Student: What is the target, and where does the binder sit on it?

Tutor: The target is FtsE, a bacterial ATP-binding protein involved in cell division. The site spans helices and neighboring loops, where hydrophobic side chains lie among charged and polar ones.

Student: The target sequence is: MVRFENVGLRYGLGPEVLRDLSFQIPAHSFQFLTGPSGAGKTSLLRMLFLSLRPTRGLVNMFGQDISLLDKSAIARLRQRIGIVLQDFRLLDHMTTYENVALPFRVMGRDESSYRREVVDLLKWVGLGERMEALPPILSGGEKQRAAIARAVIARPQLLLADEPTGNVDPTLARRLLNLFIQLNKSGTAVIIATHDIALMDQYQARRMVLHESRLHIYE

The starting design, a 65-residue minibinder with three helices, is: MSEEEREKVRRADKRIDELEEEFKTMTLEEIVKAVVKGLEELKAMGVPQLSLFLSVVQDALIDAQ

Backbone model:
């Protein structure tokens, strides 16, 4: 479902942050993406979300060369991708419910067709009493749970999560990991960027390690 | 698709392009406020351009960081 061939990335005239990335993400696969702080994990996730173009190399997503895609085609691909990035925060003028339901709304589905699913997921992530709250009154942990719910509600083909358990206690981190595993068993390819060794020790999975601007994959 | 529907799509696409350009000079907080207005505007036009608008918004929010 994802293929990188000789991908490089640099910002402006700076050195390449990522060099010679060649790898695949198989459909239905589960992987952790790890590496030291500043190793390029967020940059790699942004390329996978199609918000950052490689400086060189080929990126193929869902069978399509992304260099050939216009804005409308990118938007259609993004509907198949769930994303949890700090930079794609909740929309402050929409309620928690409205934020989590947004993927369904963008697909053109009627609210009666998805309301129960959204309510059930919000209750499951511990936001049942917060559905009508606007994001500014949510705690950092509550915002994170809402962002995760938004990313997973439409059961995307690919889920990209950047440190999704970084602001939660260990019990909730295990619950969220189990949610991601359940999505993966249901057909979603999952990439979790994390530094949390304990989390990675709880579930044996493919590890993608960024080190010195290069990616190493361990099965 | 009728000619009336095609004209509505063209107007929505033009408006989305205008908002995309405006976003380049907005702060993160300004972009967030403009998103609600943009969703209402596109809904009032009666066109299916919501996914394109959301995609433009996603890029703007990411780039504002």
């Amino acid at each position: 479902m994802v293929r990188f061939e000789n991908v490089g990335l640099r910002y402006g005239l700076g050195p390449e942050v990522l060099r010679d990335l060649s790898f695949q993400i198989p459909a239905h696969s589960f992987q952790f993406l790890t590496g030291p702080s500043g190793a390029g994990k967020t940059s790699l996730l942004r390329m996978l979300f199609l918000s950052l173009r490689p400086t060189r190399g080929l990126v193929n997503m869902f069978g399509q060369d992304i260099s050939l895609l216009d804005k409308s085609a990118i938007a259609r691909l993004r509907q198949r991708i769930g994303i949890v990035l700090q930079d794609f925060r909740l929309l402050d003028h929409m309620t928690t419910y409205e934020n989590v339901a947004l993927p369904f709304r963008v697909m053109g589905r009627d609210e009666s067709s998805y309301r129960r699913e959204v309510v059930d997921l919000l209750k499951w992530v511990g936001l049942g009493e917060r559905m009508e709250a606007l994001p500014p009154i949510l705690s950092g942990g509550e915002k994170q749970r809402a962002a995760i719910a938004r990313a997973v509600i439409a059961r995307p083909q690919l889920l990209l999560a950047d440190e999704p358990t970084g602001n939660v206690d260990p019990t909730l981190a295990r619950r969220l990991l189990n949610l991601f595993i359940q999505l993966n068993k249901s057909g979603t390819a999952v990439i979790i960027a994390t530094h949390d060794i304990a989390l990675m020790d709880q579930y044996q999975a493919r590890r993608m390690v960024l080190h010195e601007s290069r990616l190493h994959i361990y099965e | 698709m009728s000619e009336e529907e095609r004209e509505k799509v063209r107007r929505a696409d033009k408006r989305i392009d205008e908002l995309e350009e405006e976003f380049k000079t907005m702060t993160l907080e300004e972009i967030v406020k403009a998103v609600v207005k943009g969703l209402e505007e596109l809904k009032a036009m009666g066109v299916p351009q919501l996914s394109l608008f959301l995609s433009v918004v996603q890029d703007a929010l990411i780039d504002a960081q």

How should I read the comparisons?

Tutor: Every structure and every effect on binding is computed, from a model's assessment of the interface, and none is measured. Each trial makes one swap in the incumbent, the best design so far, and is judged against it.

Student: What does L52Y do, early in helix 3?

Tutor: It is predicted to weaken binding, so the starting design remains the incumbent. The binder's Leu52 rests against the target's Lys71, whose long hydrocarbon stem suits an aliphatic neighbor. With tyrosine, the binder cannot be placed reliably. The larger, more polar ring may fit poorly, but there are no trustworthy new contacts to confirm that.

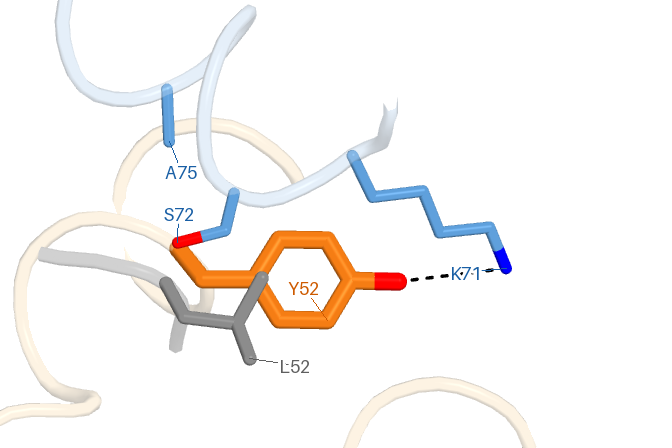
L52Y beside target Lys71, Ser72 and Ala75, with the old side chain gray, the new one orange and the target's residues blue. In every panel, a dashed line is a polar contact in that particular model; the text counts only contacts that most of the models share.

Student: And Q49D, in the loop before helix 3?

Tutor: The predicted effect is positive, and this variant becomes the incumbent. The binder's Gln49 has no consistent partner on the target, and Asp49 only grazes the target's Val106. Meanwhile, binder Ser51 loses its hydrogen bond to target Gln79, and binder Leu54 loses contact with target Leu102. These contacts don't explain the gain. Aspartate often stabilizes turns and the starts of helices, so it may help shape the binder itself.

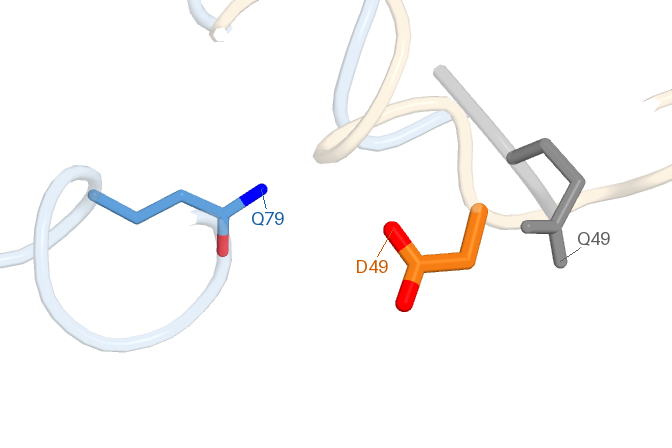
Q49D near target Gln79, with the old binder laid onto the new pose.

Student: What if that position becomes aromatic, with D49Y?

Tutor: That is predicted to be severely damaging, and Asp49 stays. In place of a complex where aspartate brushes the target's Val106, there is no dependable binding arrangement. So light a contact is unlikely to account for so large a drop, which suggests that the loop accommodates a bulky ring badly.

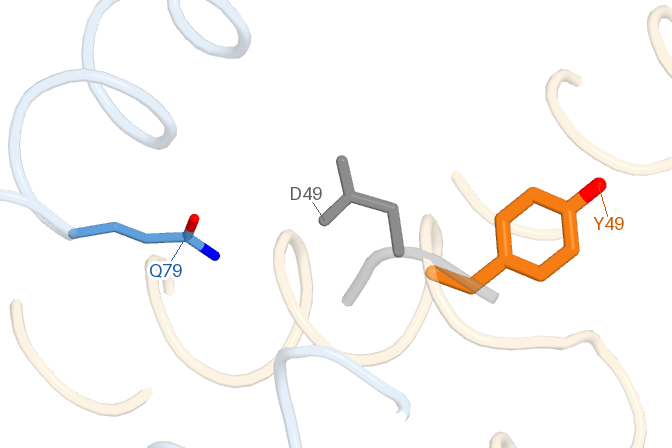
D49Y near target Gln79, with the variant laid onto the earlier design's pose.

Student: How does S55G fare, within helix 3?

Tutor: It is computed to be unfavorable and is dropped. The binder's Ser55 sits against target Ala75 and hydrogen-bonds to target Arg78 through both backbone and side chain. The glycine variant's position on the target is uncertain. Glycine removes the hydroxyl and tends to loosen helices, and either could contribute.

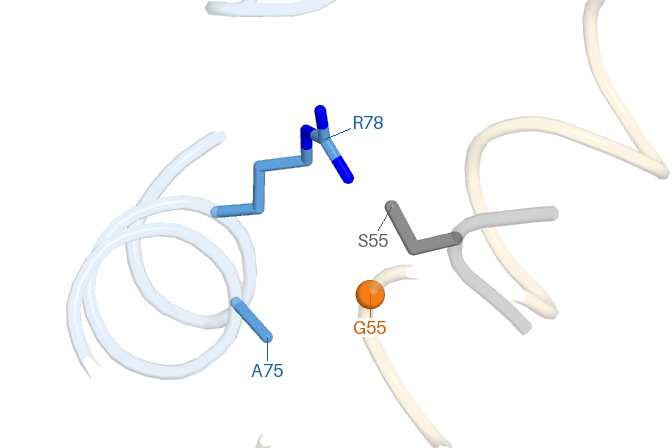
S55G with target Ala75 and Arg78.

Student: What happens with D49E, back in the loop?

Tutor: The predicted effect is strongly negative, so the incumbent stands. Aspartate's glancing contact with target Val106 gives way to a complex that cannot be modelled with confidence. Glutamate keeps the charge and adds just one methylene, so negative charge alone is insufficient. Since glutamine, tyrosine and glutamate all rank below aspartate, its short reach or particular geometry probably matters.

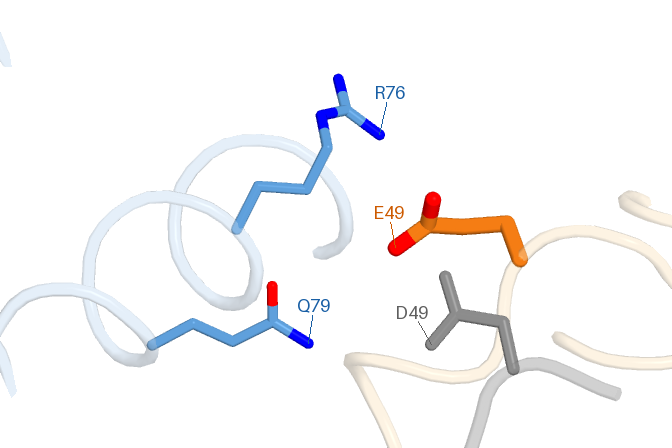
D49E with target Arg76 and Gln79.

Student: What about D59W, further along helix 3?

Tutor: It is predicted to weaken binding greatly and is not kept. The binder's Asp59 forms a salt bridge with target Arg78, the same arginine that binder Ser55 engages. With tryptophan, no reliable placement emerges. A large neutral ring cannot replace the charge pairing, and it may also crowd this part of the site.

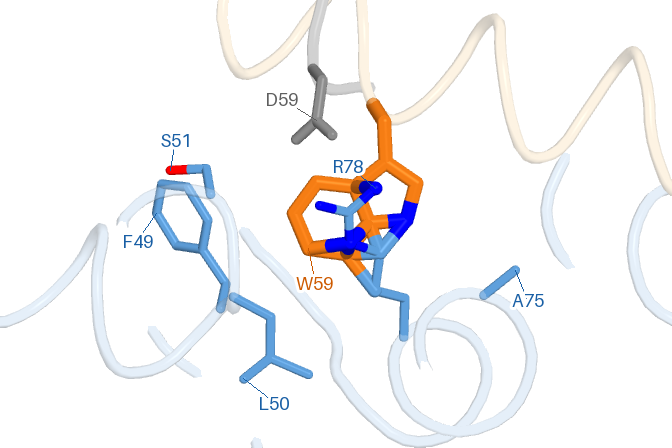
D59W among target Phe49, Leu50, Ser51, Ala75 and Arg78.

Student: How does L52F compare with the incumbent?

Tutor: This swap is computed to be unfavorable, so leucine remains. The binder's Phe52 lies against target Lys71 just as Leu52 does, and the contacts offer no clear cause. Together with the tyrosine result, it hints that a flexible aliphatic side chain fits better than a flat ring in the designs so far.

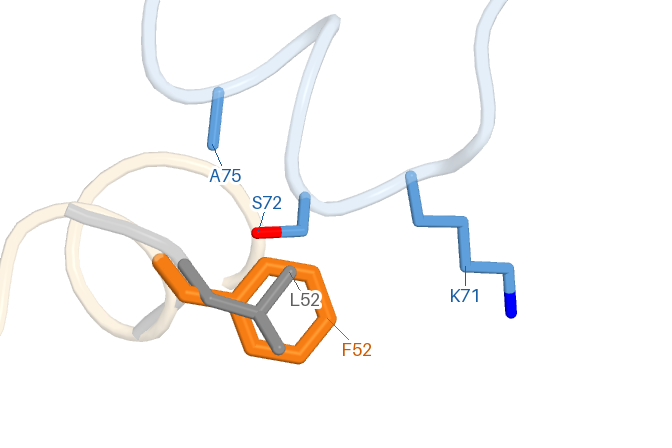
L52F beside target Lys71, Ser72 and Ala75.

Student: What does E20R do in helix 1?

Tutor: It is predicted to be damaging, and glutamate is retained. The binder's Glu20 makes a salt bridge with target Lys71, whereas Arg20 puts a positive charge close to that lysine. Turning attraction into repulsion is the likely cost.

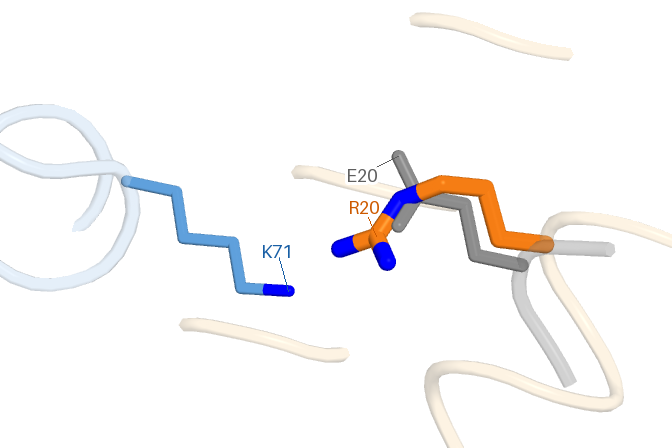
E20R with target Lys71.

Student: And V32S, in helix 2?

Tutor: It is predicted to strengthen binding greatly, and Ser32 joins Asp49 in the incumbent. The binder's Val32 nestles against target Leu91 and His93. Serine keeps both contacts and adds hydrogen bonds to the backbone of target Asp92 and His93, and to the His93 side chain. Loops often leave backbone groups available, and a small hydroxyl can pair with them where valine's methyl groups cannot, which plausibly explains the gain. Elsewhere, binder Leu54 regains target Leu102, and the backbone of binder Ala64 hydrogen-bonds to target Arg89.

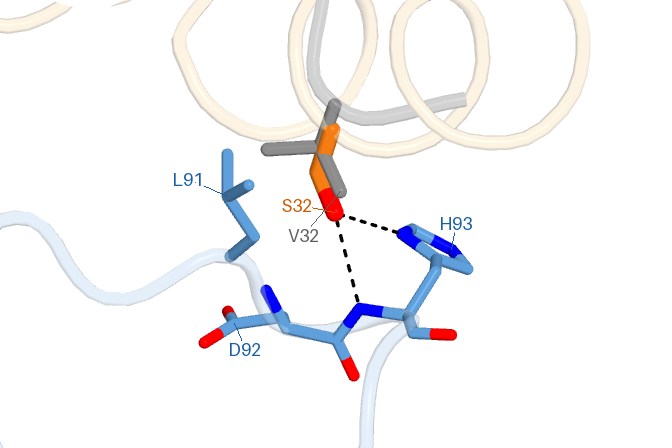
V32S with target Leu91, Asp92 and His93.

Student: One helical turn along, what comes of V36L?

Tutor: Its predicted effect is negative, so valine stays. The binder's Val36 touches both His93 and Met94 of the target, while Leu36 keeps only Met94. The longer side chain, branching farther from the backbone, seems less able to sit snugly beside the histidine.

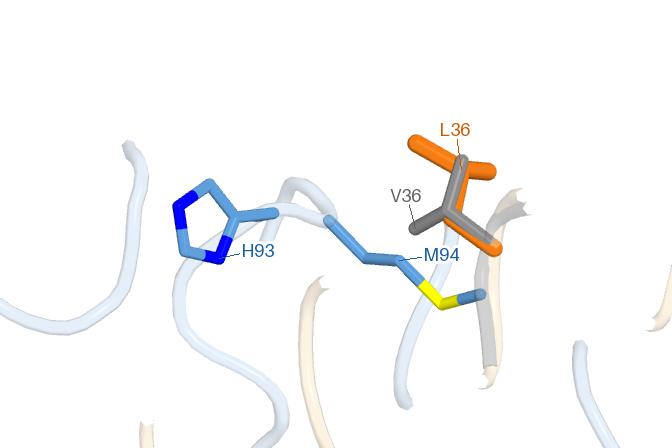
V36L with target His93 and Met94.

Student: What about K33S, on the same helix?

Tutor: It is predicted to be tolerated, with no clear gain, so the incumbent keeps lysine. The binder's Lys33 leans on target His93. Ser33 does too, and adds a hydrogen bond to it through the binder's backbone. Apparently this contact needs neither lysine's length nor its charge.

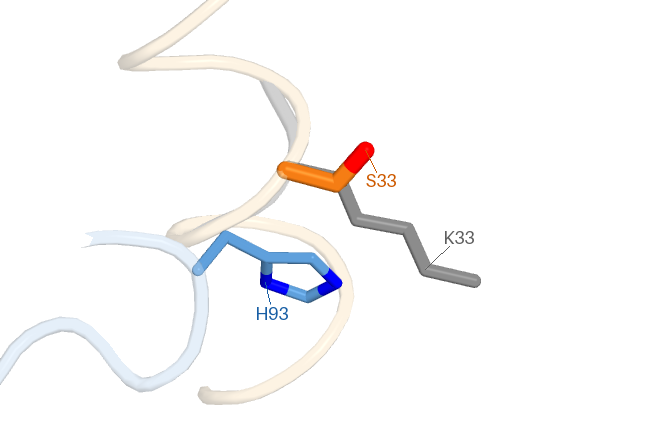
K33S with target His93.

Student: How does A64K do, in the binder's tail?

Tutor: The predicted effect is neutral, and it is not carried forward. Ala64's backbone hydrogen bond to target Arg89 disappears, and Lys64 finds no lasting partner. Binder Leu28 also loses target Arg89, while binder Ser32 and Val35 lose their packing with target Leu91. The contacts don't explain why these losses cost so little.

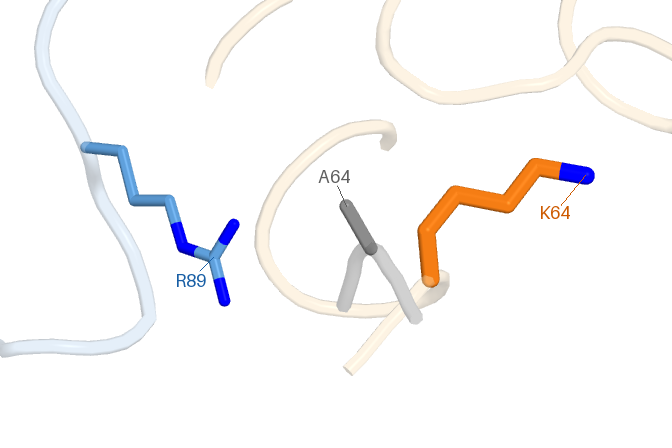
A64K with target Arg89.

Student: What follows from K43E, late in helix 2?

Tutor: That swap is predicted to be advantageous, and the incumbent now carries Glu43 alongside Ser32 and Asp49. The binder's Lys43 makes no persistent contact, but Glu43 forms a salt bridge with target Arg105. Reversing the charge probably helps by giving that arginine a complementary partner.

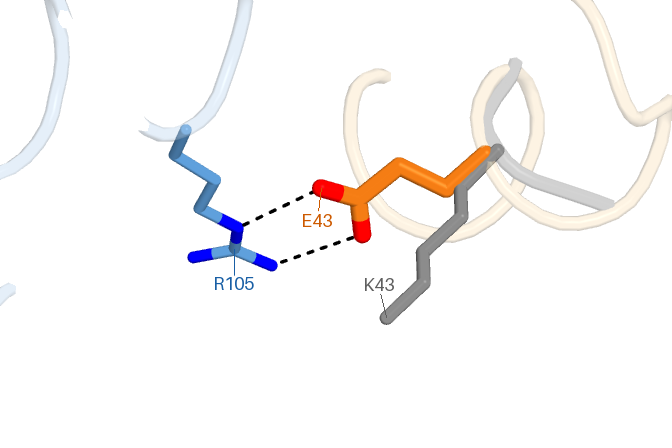
K43E with target Arg105.

Student: And I62A, near the end of helix 3?

Tutor: It is computed to make little difference, so isoleucine stays. The binder's Ile62 lies against target Arg46, Phe49 and Leu85. Alanine keeps the Leu85 contact and the backbone hydrogen bond to Arg46, but gives up the other packing. The retained interactions may matter more here than side-chain bulk.

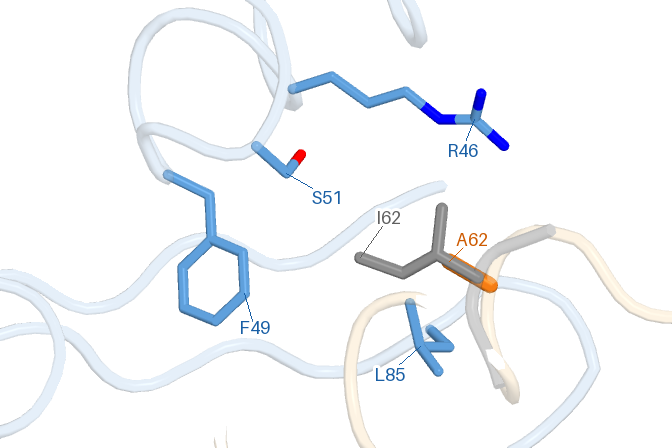
I62A among target Arg46, Phe49, Ser51 and Leu85.

Student: What does L52F do in the present incumbent?

Tutor: This time it is predicted to be tolerated, though it is not adopted. Phenylalanine again takes over leucine's contact with target Lys71. Binder Ser51 gains a hydrogen bond to target Gln79, while binder Asp17 loses its salt bridge to Lys71. The same swap is unfavorable before Ser32 and Glu43 are present, so perhaps a better-anchored helix 2 makes the interface more forgiving.

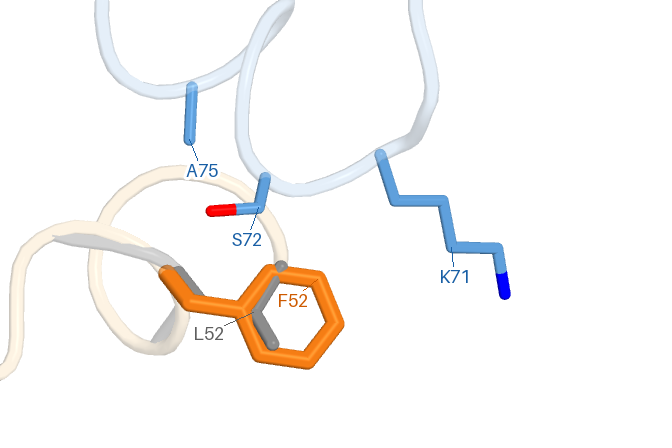
L52F with target Lys71, Ser72 and Ala75.

Student: And K33S, now that Glu43 is present?

Tutor: Predicted binding is again about level, and the incumbent is unchanged. As before, serine preserves lysine's contact with target His93 and adds a backbone hydrogen bond to it. An extra hydrogen bond in a model need not bring a net benefit.

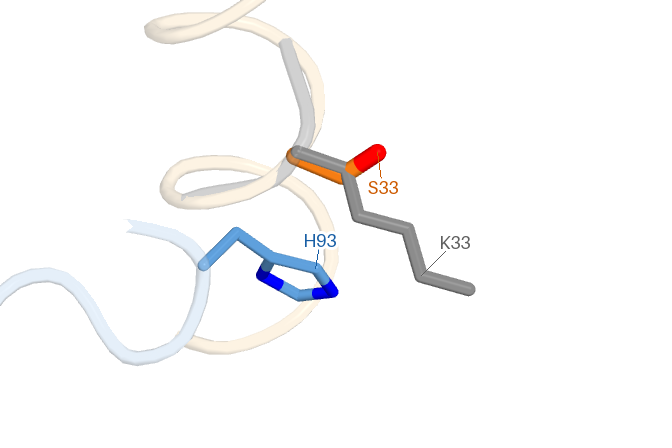
K33S beside target His93.

Student: What about reversing that charge with K33E?

Tutor: The computed effect is neutral too, so Lys33 remains. The binder's Glu33 still rests on target His93 and makes the same kind of backbone hydrogen bond as serine. Positive, neutral and negative side chains all fare alike, suggesting that charge matters little at this position.

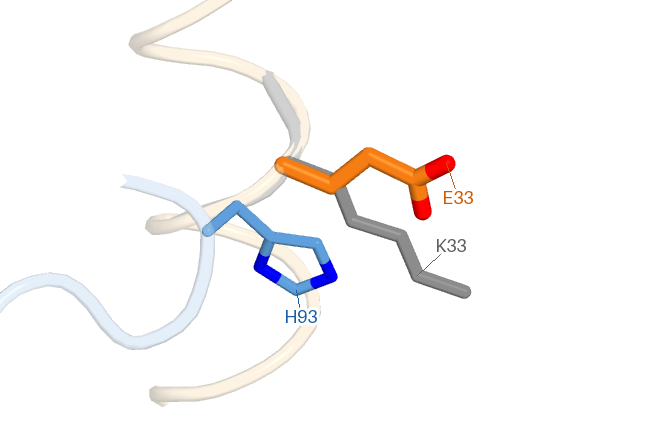
K33E with target His93.

Student: How does S55Q turn out, in helix 3?

Tutor: It is predicted to be tolerated, without displacing the incumbent. The binder's Gln55 keeps the contact with target Ala75 and the backbone hydrogen bond to target Arg78. It trades serine's side-chain bond to Arg78 for one to the Ala75 backbone, and lies along the arginine. Binder Gln58 gains a hydrogen bond to Arg78, while binder Ser51 loses its packing with target Gln79. These exchanges may balance out, whereas glycine has no side chain with which to compensate.

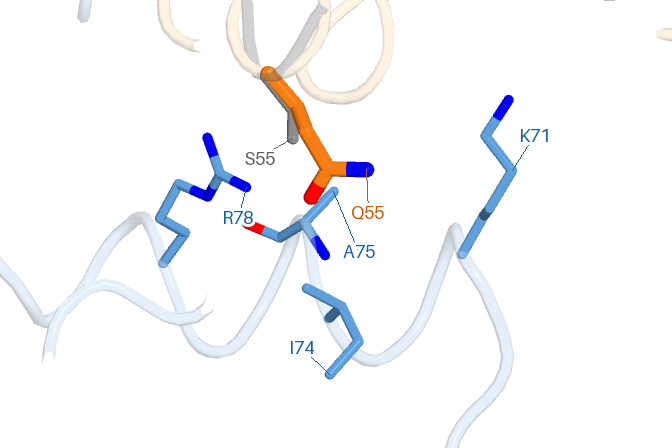
S55Q among target Lys71, Ile74, Ala75 and Arg78.

Student: Which design ranks best overall?

Tutor: The one with V32S+K43E+Q49D. It is predicted to bind far better than the starting design, and its interface is modelled with confidence. Its sequence is: MSEEEREKVRRADKRIDELEEEFKTMTLEEISKAVVKGLEELEAMGVPDLSLFLSVVQDALIDAQ

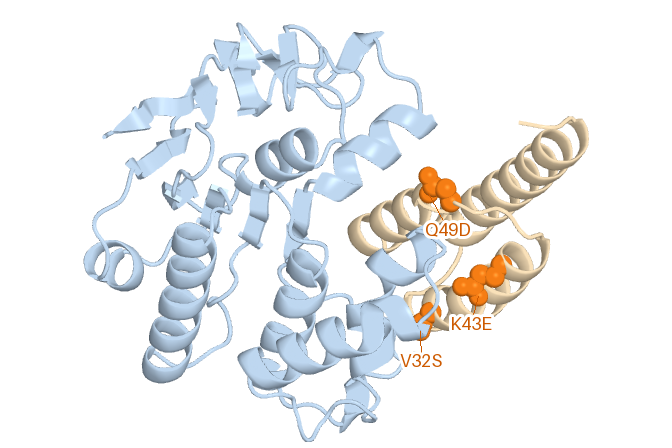
The whole final complex, with the target pale blue, the binder pale orange and the side chains of V32S+K43E+Q49D as orange spheres.

Student: So what does this target want from a binder?

Tutor: The predictions favor acidic side chains facing the target's basic ones: binder Asp17 and Glu20 at Lys71, binder Asp59 at Arg78, and binder Glu43 at Arg105. Against the target loop from Leu91 to Met94, they favor a small hydrogen-bonding serine at binder position 32 and a compact valine at 36. Binder position 49 does best with aspartate, position 55 accepts polar serine or glutamine, and leucine is the dependable choice at 52. Binder Leu50 and Leu54 also cover target Val106, and binder Leu61 meets target Arg89 and Leu91, though no swap tests them.

Binder positions 33, 62 and 64 appear permissive for the swaps tried. The predictions argue against longer side chains at 49, a positive charge at 20, leucine at 36, glycine at 55 and tryptophan in place of the acid at 59. Aromatic rings at 52 are at best neutral.